# Pairing a minibinder with a strand and helix of a YqgF-like domain

An exposed strand edge offers hydrogen bonds that a partner can satisfy only in the right register. At this site on a bacterial YqgF/RNase H-like domain-containing protein, such an edge lies beside a glycine-rich loop and a helix mixing nonpolar and charged side chains. A binder has to accommodate all of these at once. Every complex described here was modeled, and every binding outcome is a prediction rather than a measurement.

Target sequence: MNTVPVVLAVDPGSDKIGWAVVGYDLRTYEQGIAFVSEFHRVVRRIIAERRPEVMVMGAGTAGALVLRVLADLQIDLPVRIGDEVGSTAEARRRYFADHPPTGLWRLVPLGLQIPPRPVDDYAAVIIGERYIRTNGLAMAGT

Starting minibinder, 64 residues: QKKYIWIEVSVGSKPRRFPVKVLEEDEDDDDGIKLEIDGKTYIKKTTKAILEILEEEFKKELKQ

Co-folded model of the target and the binder:
Amino acid sequence: MNTVPVVLAVDPGSDKIGWAVVGYDLRTYEQGIAFVSEFHRVVRRIIAERRPEVMVMGAGTAGALVLRVLADLQIDLPVRIGDEVGSTAEARRRYFADHPPTGLWRLVPLGLQIPPRPVDDYAAVIIGERYIRTNGLAMAGT
Amino acid sequence: QKKYIWIEVSVGSKPRRFPVKVLEEDEDDDDGIKLEIDGKTYIKKTTKAILEILEEEFKKELKQ
């Protein structure tokens, strides 16, 4: 159980949802990817275990459908629509920072490489960080 | 049974939370999510489109 306030950031993809729990200390406490049909379980668990202050959601096409999932859950967690401009490109860079190319791929510019898996979770981290930097008054932890 | 979500928007430094009612959609219609905001019905496919409605409504309130 953390002592720093957190947000639940959401990157709604085409058939998968990236999510991340990001603290006002700018640490990522948890991140993952869920199918839309199972996202309700993630939301309930994160609310129960992490007590986020707000959900920050990207402006993408799947976001409207996620709002229906939230309405069905009848939760009081307020939703803000966050800045996702360029978040996919940044998520790719974050993925490769954590997973540097190896072998001959080291010779290829990162902009020409495709991550071997979805990076929606990294996009969610970026959405959460941007929200906190804009709205969090640069709070340190407790 | 009414299903609401709270969407918070800001204009300048002023935040406001809107109660947004999520309506049932026609099973034959998959054009997005049907919403009621301040008595008006909308069908929107993106959260950006929803944000734009709420920001415009808030701007109108602030001009009052």

The binder's first strand paired with target V79, while its neighboring strands covered the target helix around L67 and A71. Replacements always refer to the binder. Each mutant was built from and compared with the reference, the best design up to that point.

## 1. I7W and V22H

Binder I7, in the first strand, grazed target L67 and V79, while V22, in the second, rested on R68 and A71. The predicted effect was strongly negative. No reliable pose emerged. Tryptophan may have been too bulky, or histidine ill-suited to the helix surface, but the two could not be separated.

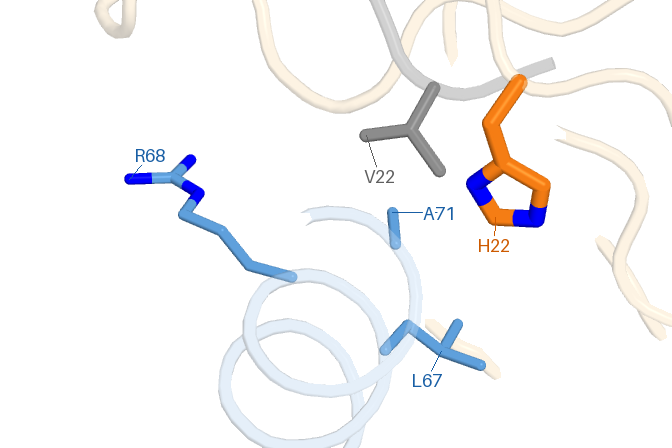
V22H near target L67, R68 and A71, with the old side chain gray, the new one orange and target residues blue. These views use one predicted model apiece and draw its polar contacts as dashes; the description keeps to bonds found in a majority of the models.

## 2. E8D, V22A and K48E

Binder E8 paired with the target V79 backbone and formed a salt bridge with R80. V22 touched R68 and A71, and K48, in the binder helix, brushed A59. The mutant ranked lower. D8 kept the backbone bond but lost the salt bridge, and A22 scarcely reached A71, so shortening these side chains plausibly contributed.

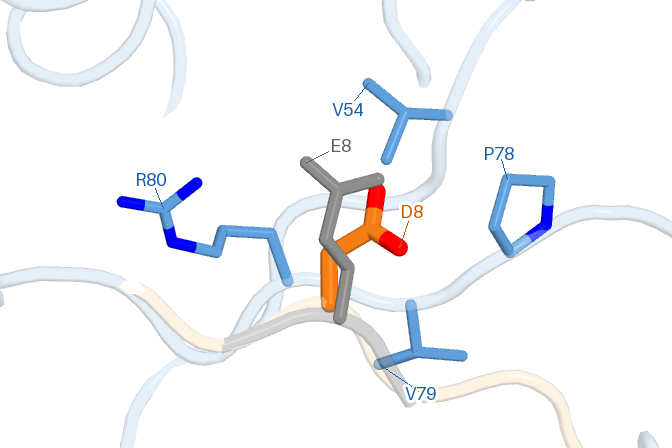
E8D beside target P78, V79 and R80.

## 3. I5K, L23V and L51N

Binder I5 sat against target L67, L70 and A71, the L23 backbone hydrogen-bonded to R68, and L51 leaned on I81. The calculation strongly disfavored this combination and gave no dependable pose. Placing lysine's charge on a nonpolar patch was a likely cost, though not an isolated one.

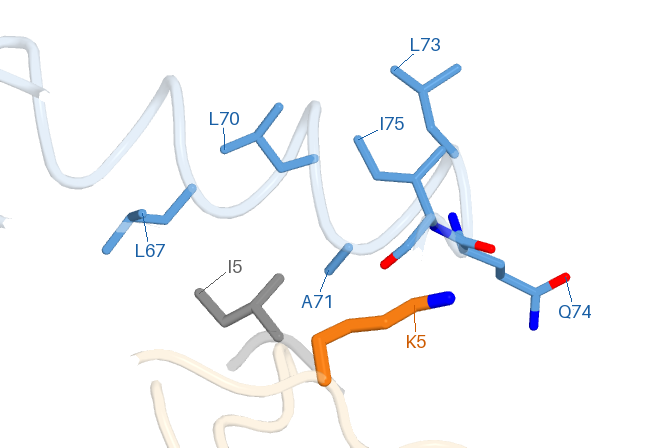
I5K, laid onto the earlier design's pose, near target L67, L70 and A71.

## 4. I5Y and K48P

These replacements removed I5 from the same target patch and K48 from its light contact with A59. The mutant ranked far lower, without a convincing pose. Tyrosine could have crowded the patch, or proline could have distorted the binder helix.

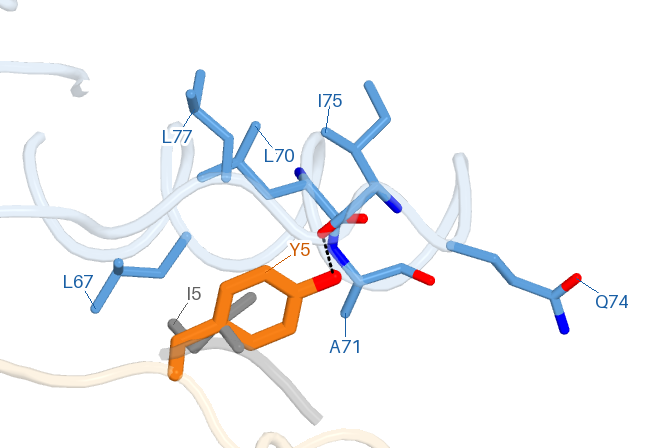
I5Y among target L67, L70, A71 and I75.

## 5. K2F and V22I

Binder K2, near the amino terminus, skimmed target Q74, and V22 lay on R68 and A71. The predicted effect was neutral, leaving the reference unchanged. F2 found no lasting contact, while I22 held A71 alone. Position 22 apparently did not need to touch R68.

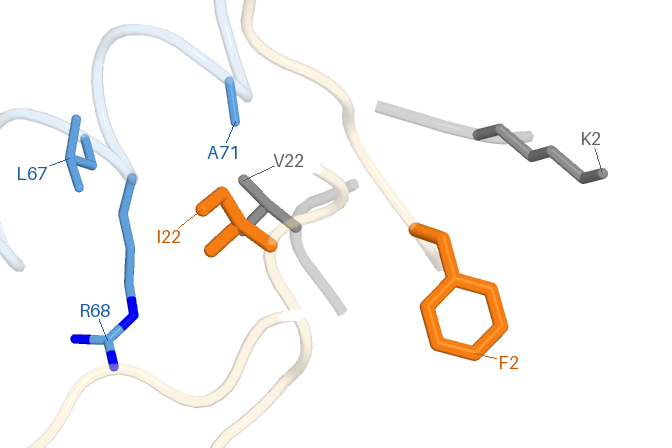
V22I, from the mutant also carrying K2F, beside target L67, R68 and A71.

## 6. I5V and T47S

Binder I5 covered the nonpolar patch. T47, at the start of the binder helix, hydrogen-bonded to the target backbone at G58 and A59 and touched A59, G63 and I81. The ranking was essentially unchanged, and neither replacement was kept. V5 preserved isoleucine's contacts, while S47 retained A59 and I81 and made a backbone bond with G60. Smaller, chemically similar residues seemed adequate.

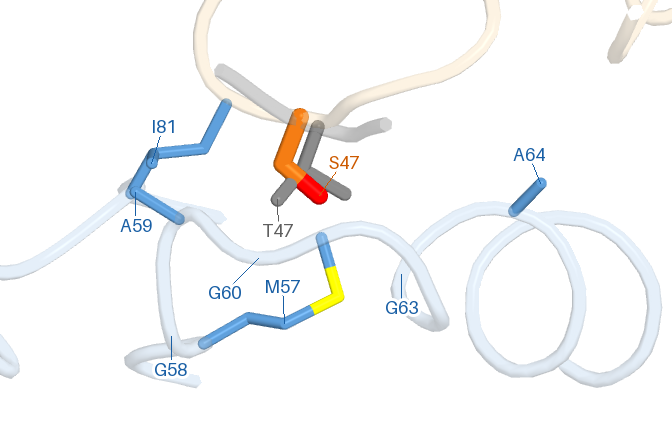
T47S beside target G58, A59, G60 and I81.

## 7. S10E and E25P

Binder S10 hydrogen-bonded to target R80, and loop residue E25 formed a salt bridge with R68. The calculation had no real preference, so the reference stayed. E10 gained a salt bridge with R80 as P25 lost the one with R68. The effects may have canceled, or both may have been small.

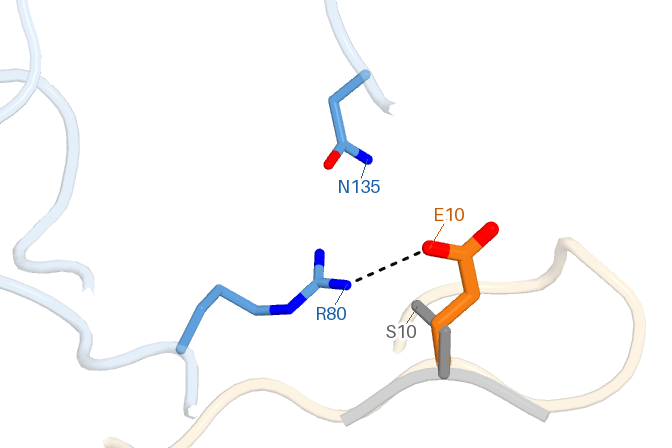
S10E near target R80 and N135.

## 8. R17S and K45D

Binder R17, in the second strand, lay against target P78, while loop residue K45 grazed T61 and A64. The predicted effect was negative. S17 had no steady contact, and D45 remained peripheral. Losing arginine's long aliphatic stem over the proline ring was one possible cause.

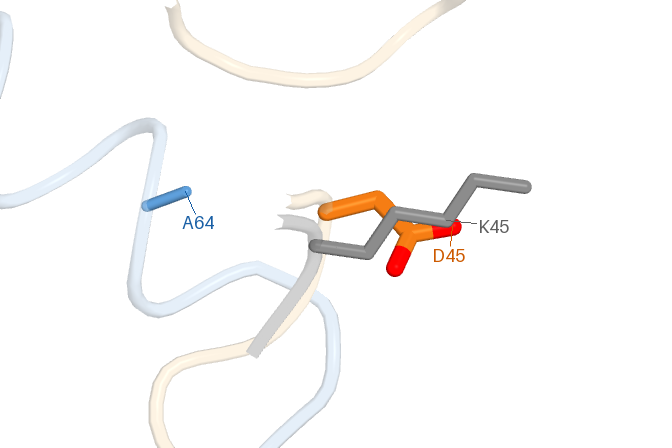
K45D near target A64.

## 9. I33R and T46Q

Binder I33, in the third strand, packed against target A64 and L67, and T46 rested on loop residues G60 and T61. This pair ranked far lower, and its placement was uncertain. Arginine probably suited the nonpolar surface poorly, especially near positive R68, although the longer glutamine could also have interfered.

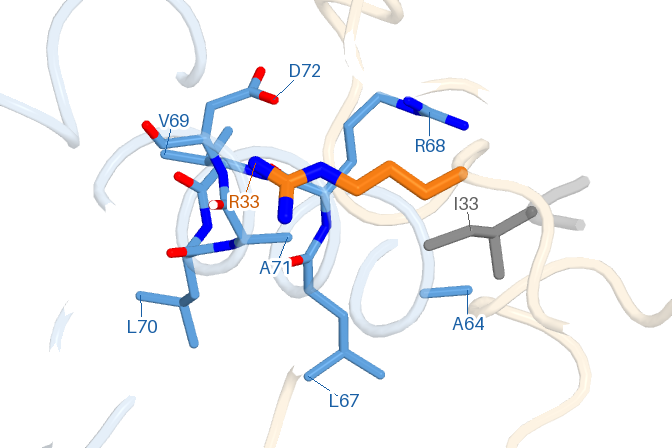
I33R, laid onto the earlier design's pose, near target A64, L67 and R68.

## 10. E8S and E25D

Both binder glutamates formed salt bridges, E8 with target R80 and E25 with R68. The mutant was disfavored by the calculation. D25 kept its bridge but packed less, whereas S8 retained only the backbone bond to V79. Together with the E8D mutant, this suggested that position 8 benefited from glutamate's reach and charge.

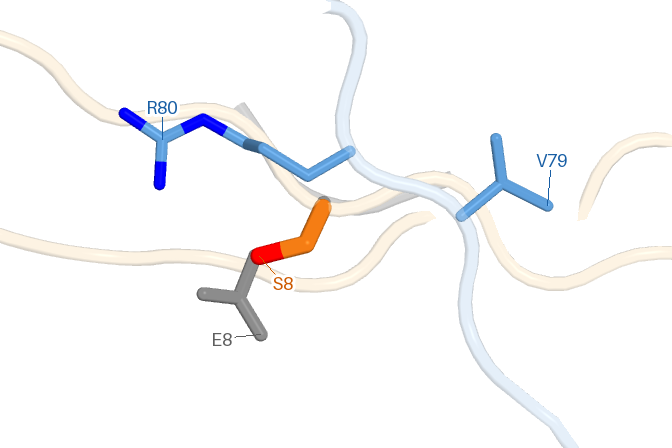
E8S beside target V79 and R80.

## 11. R17M and L23W

Binder R17 covered target P78, and L23 offered its backbone to R68. The mutant ranked lower. M17 and W23 preserved those interactions, but binder V22 and E25 lost, respectively, their packing and salt bridge with R68, and T46 left G60. The bulky tryptophan may have disturbed its loop.

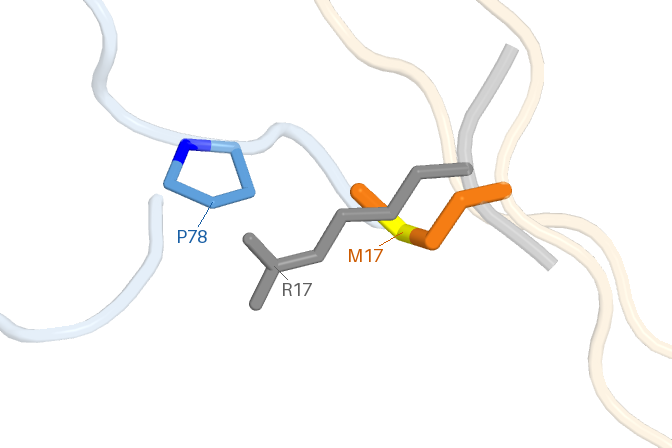
R17M against target P78.

## 12. I7M, K45N and T47G

Binder I7 only skimmed target L67 and V79, as K45 did T61 and A64. T47 bonded to the G58 and A59 backbone and touched I81. The predicted effect was positive, and this mutant became the reference. M7 packed on V79 and I81, G47 made backbone bonds with A59 and G60, and N45 remained lightly engaged, although V22 and L23 lost their R68 contacts. Flexible methionine may have filled space while glycine let the backbones approach, but neither was tested alone.

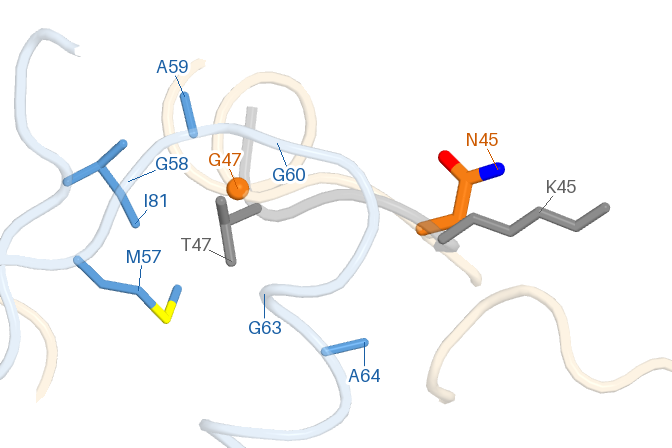
T47G, from the mutant also carrying K45N, near target G58, A59, G60 and I81.

## 13. R17K, I33M and L51R

In the new reference, binder R17 touched target P78, I33 touched A64, L67 and R68, and L51 touched I81. The calculation strongly disfavored the mutant, which had no trustworthy pose. Losing the branched shape at position 33 or adding positive charge at 51 might have been responsible.

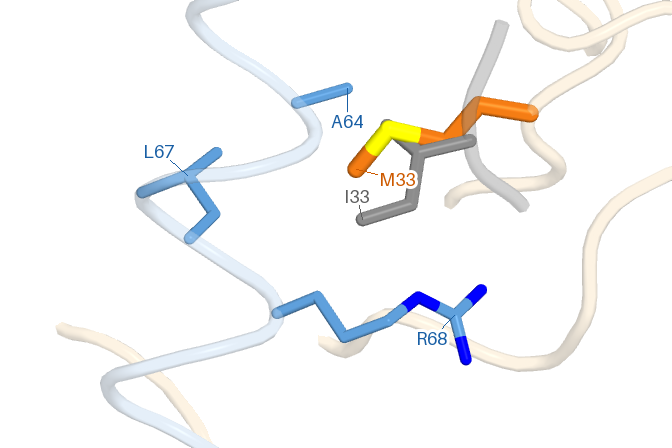
I33M beside target A64, L67 and R68.

## 14. K2E and L51E

Binder K2 lightly touched target Q74, and L51 packed against I81. This mutant ranked higher, and both replacements were carried forward. E2 remained marginal, while E51 still touched I81, presumably through its methylenes. Elsewhere, binder N45 gained a backbone bond with A64, K48 settled on A59 and K3 on D72, while W6, M7 and G47 lost some contacts. Added negative charge may have suited this arginine-bearing site, but the contacts gave no clear explanation.

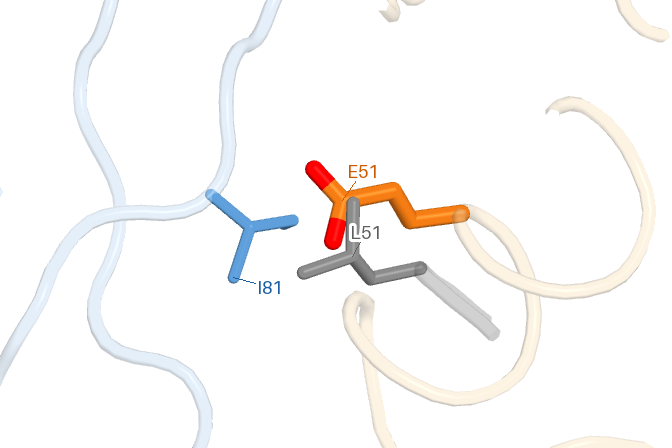
L51E beside target I81.

## 15. D30P and T46S

Binder loop residue D30 had no persistent target contact, and T46 rested on G60. The calculation favored the pair, making it the reference. P30 stayed off the target, S46 brushed A59, G60 and T61, and neighboring N45 now packed on T61. Proline may have stiffened its loop, or serine eased the local fit.

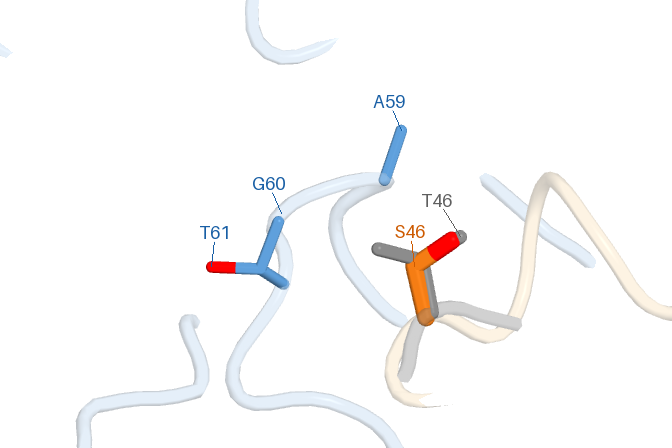
T46S beside target A59, G60 and T61.

## 16. S10E, K48E and A49L

Binder S10 hydrogen-bonded to target R80, K48 now packed on A59 and I81, and A49 made no regular contact. The predicted effect was strongly negative. E10 bonded to R80 and N135, but E48 lost I81, L49 engaged nothing, and N45 lost its T61 packing and A64 bond. The new polar contacts apparently did not compensate for weaker contact around the target loop.

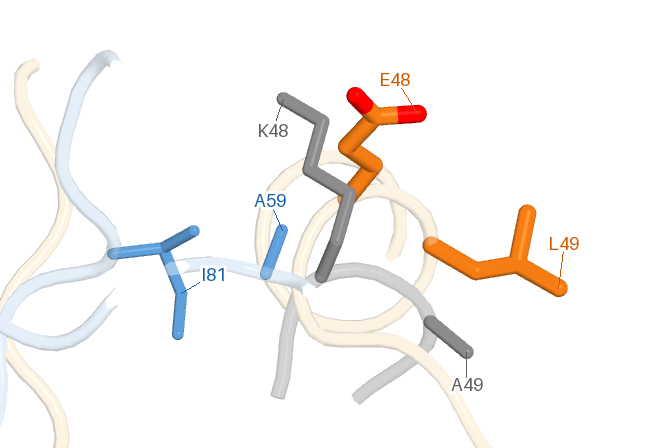
K48E, from the mutant also carrying A49L, near target A59 and I81.

## 17. S10E and K48E

With A49 left intact, these replacements again changed binder S10 at target R80 and K48 at A59 and I81. The mutant ranked far lower, so A49L was not needed for a large loss. E10 bridged to R80, E48 traded its packing for a backbone bond with A59, and N45 left T61. Glutamate at 48 may have lacked lysine's reach, or repelled nearby binder E51.

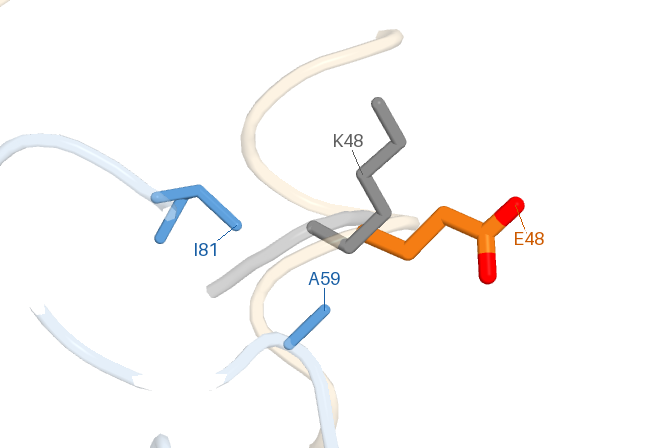
K48E near target A59 and I81.

## 18. S10E and D31N

Binder S10 supplied its hydrogen bond to target R80, while loop residue D31 had no consistent partner. The mutant was disfavored. E10 again formed a salt bridge, and N31 grazed target S14, T61, A64 and L65. These contacts did not explain the decline. Its smaller size nevertheless suggested that K48E had contributed to the preceding losses.

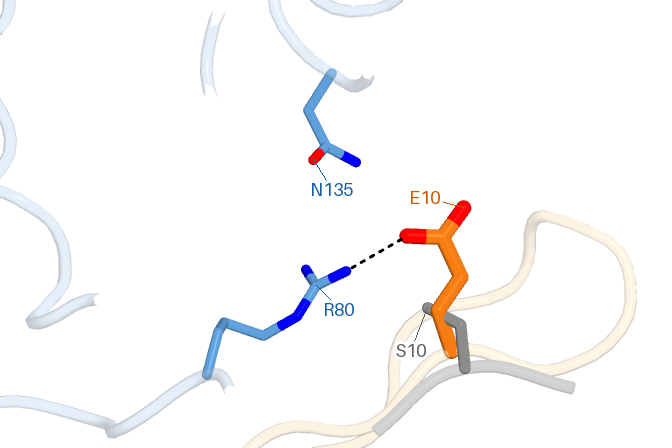
S10E with target R80 and N135.

## What this target wants from a binder

The best design was mutant 15, carrying K2E, I7M, D30P, K45N, T46S, T47G and L51E. It ranked far higher than the start, with a confidently predicted interface.

Final sequence: QEKYIWMEVSVGSKPRRFPVKVLEEDEDDPDGIKLEIDGKTYIKNSGKAIEEILEEEFKKELKQ

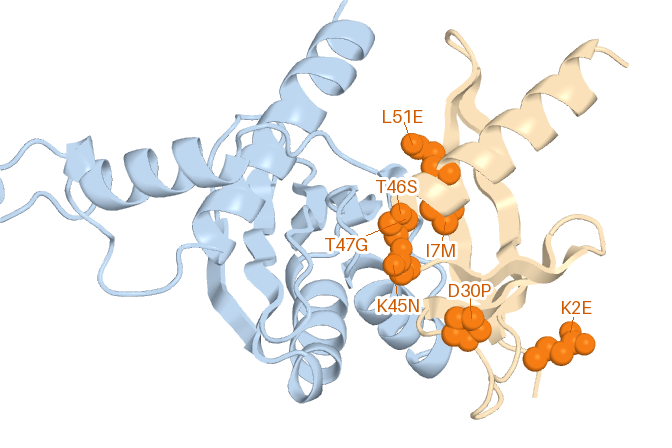
The final complex, with the target pale blue, the binder pale orange and side chains that differ from the start shown as orange spheres.

The predictions favored backbone pairing of binder W6 and E8 with target V79, with glutamate at position 8 reaching R80 and serine at 10 beside it. Against the target helix, they favored branched nonpolar residues: isoleucine or valine at binder positions 5 and 22, and isoleucine at 33. Binder K3 and E25 added salt bridges to target D72 and R68, and R17 covered P78.

Beside the target's glycine-rich loop, the favored designs had compact residues, ending with binder N45, S46 and G47. Target I81 was covered by the flexible side chains of binder M7, K48 and E51.

Because replacements came in groups, the cautions are provisional. The predictions argued against aromatic or positive residues at position 5, tryptophan at 7, arginine or methionine at 33, shorter residues at 8, replacing R17, and glutamate or proline at 48. No mutant with an extra salt bridge from position 10 ranked higher.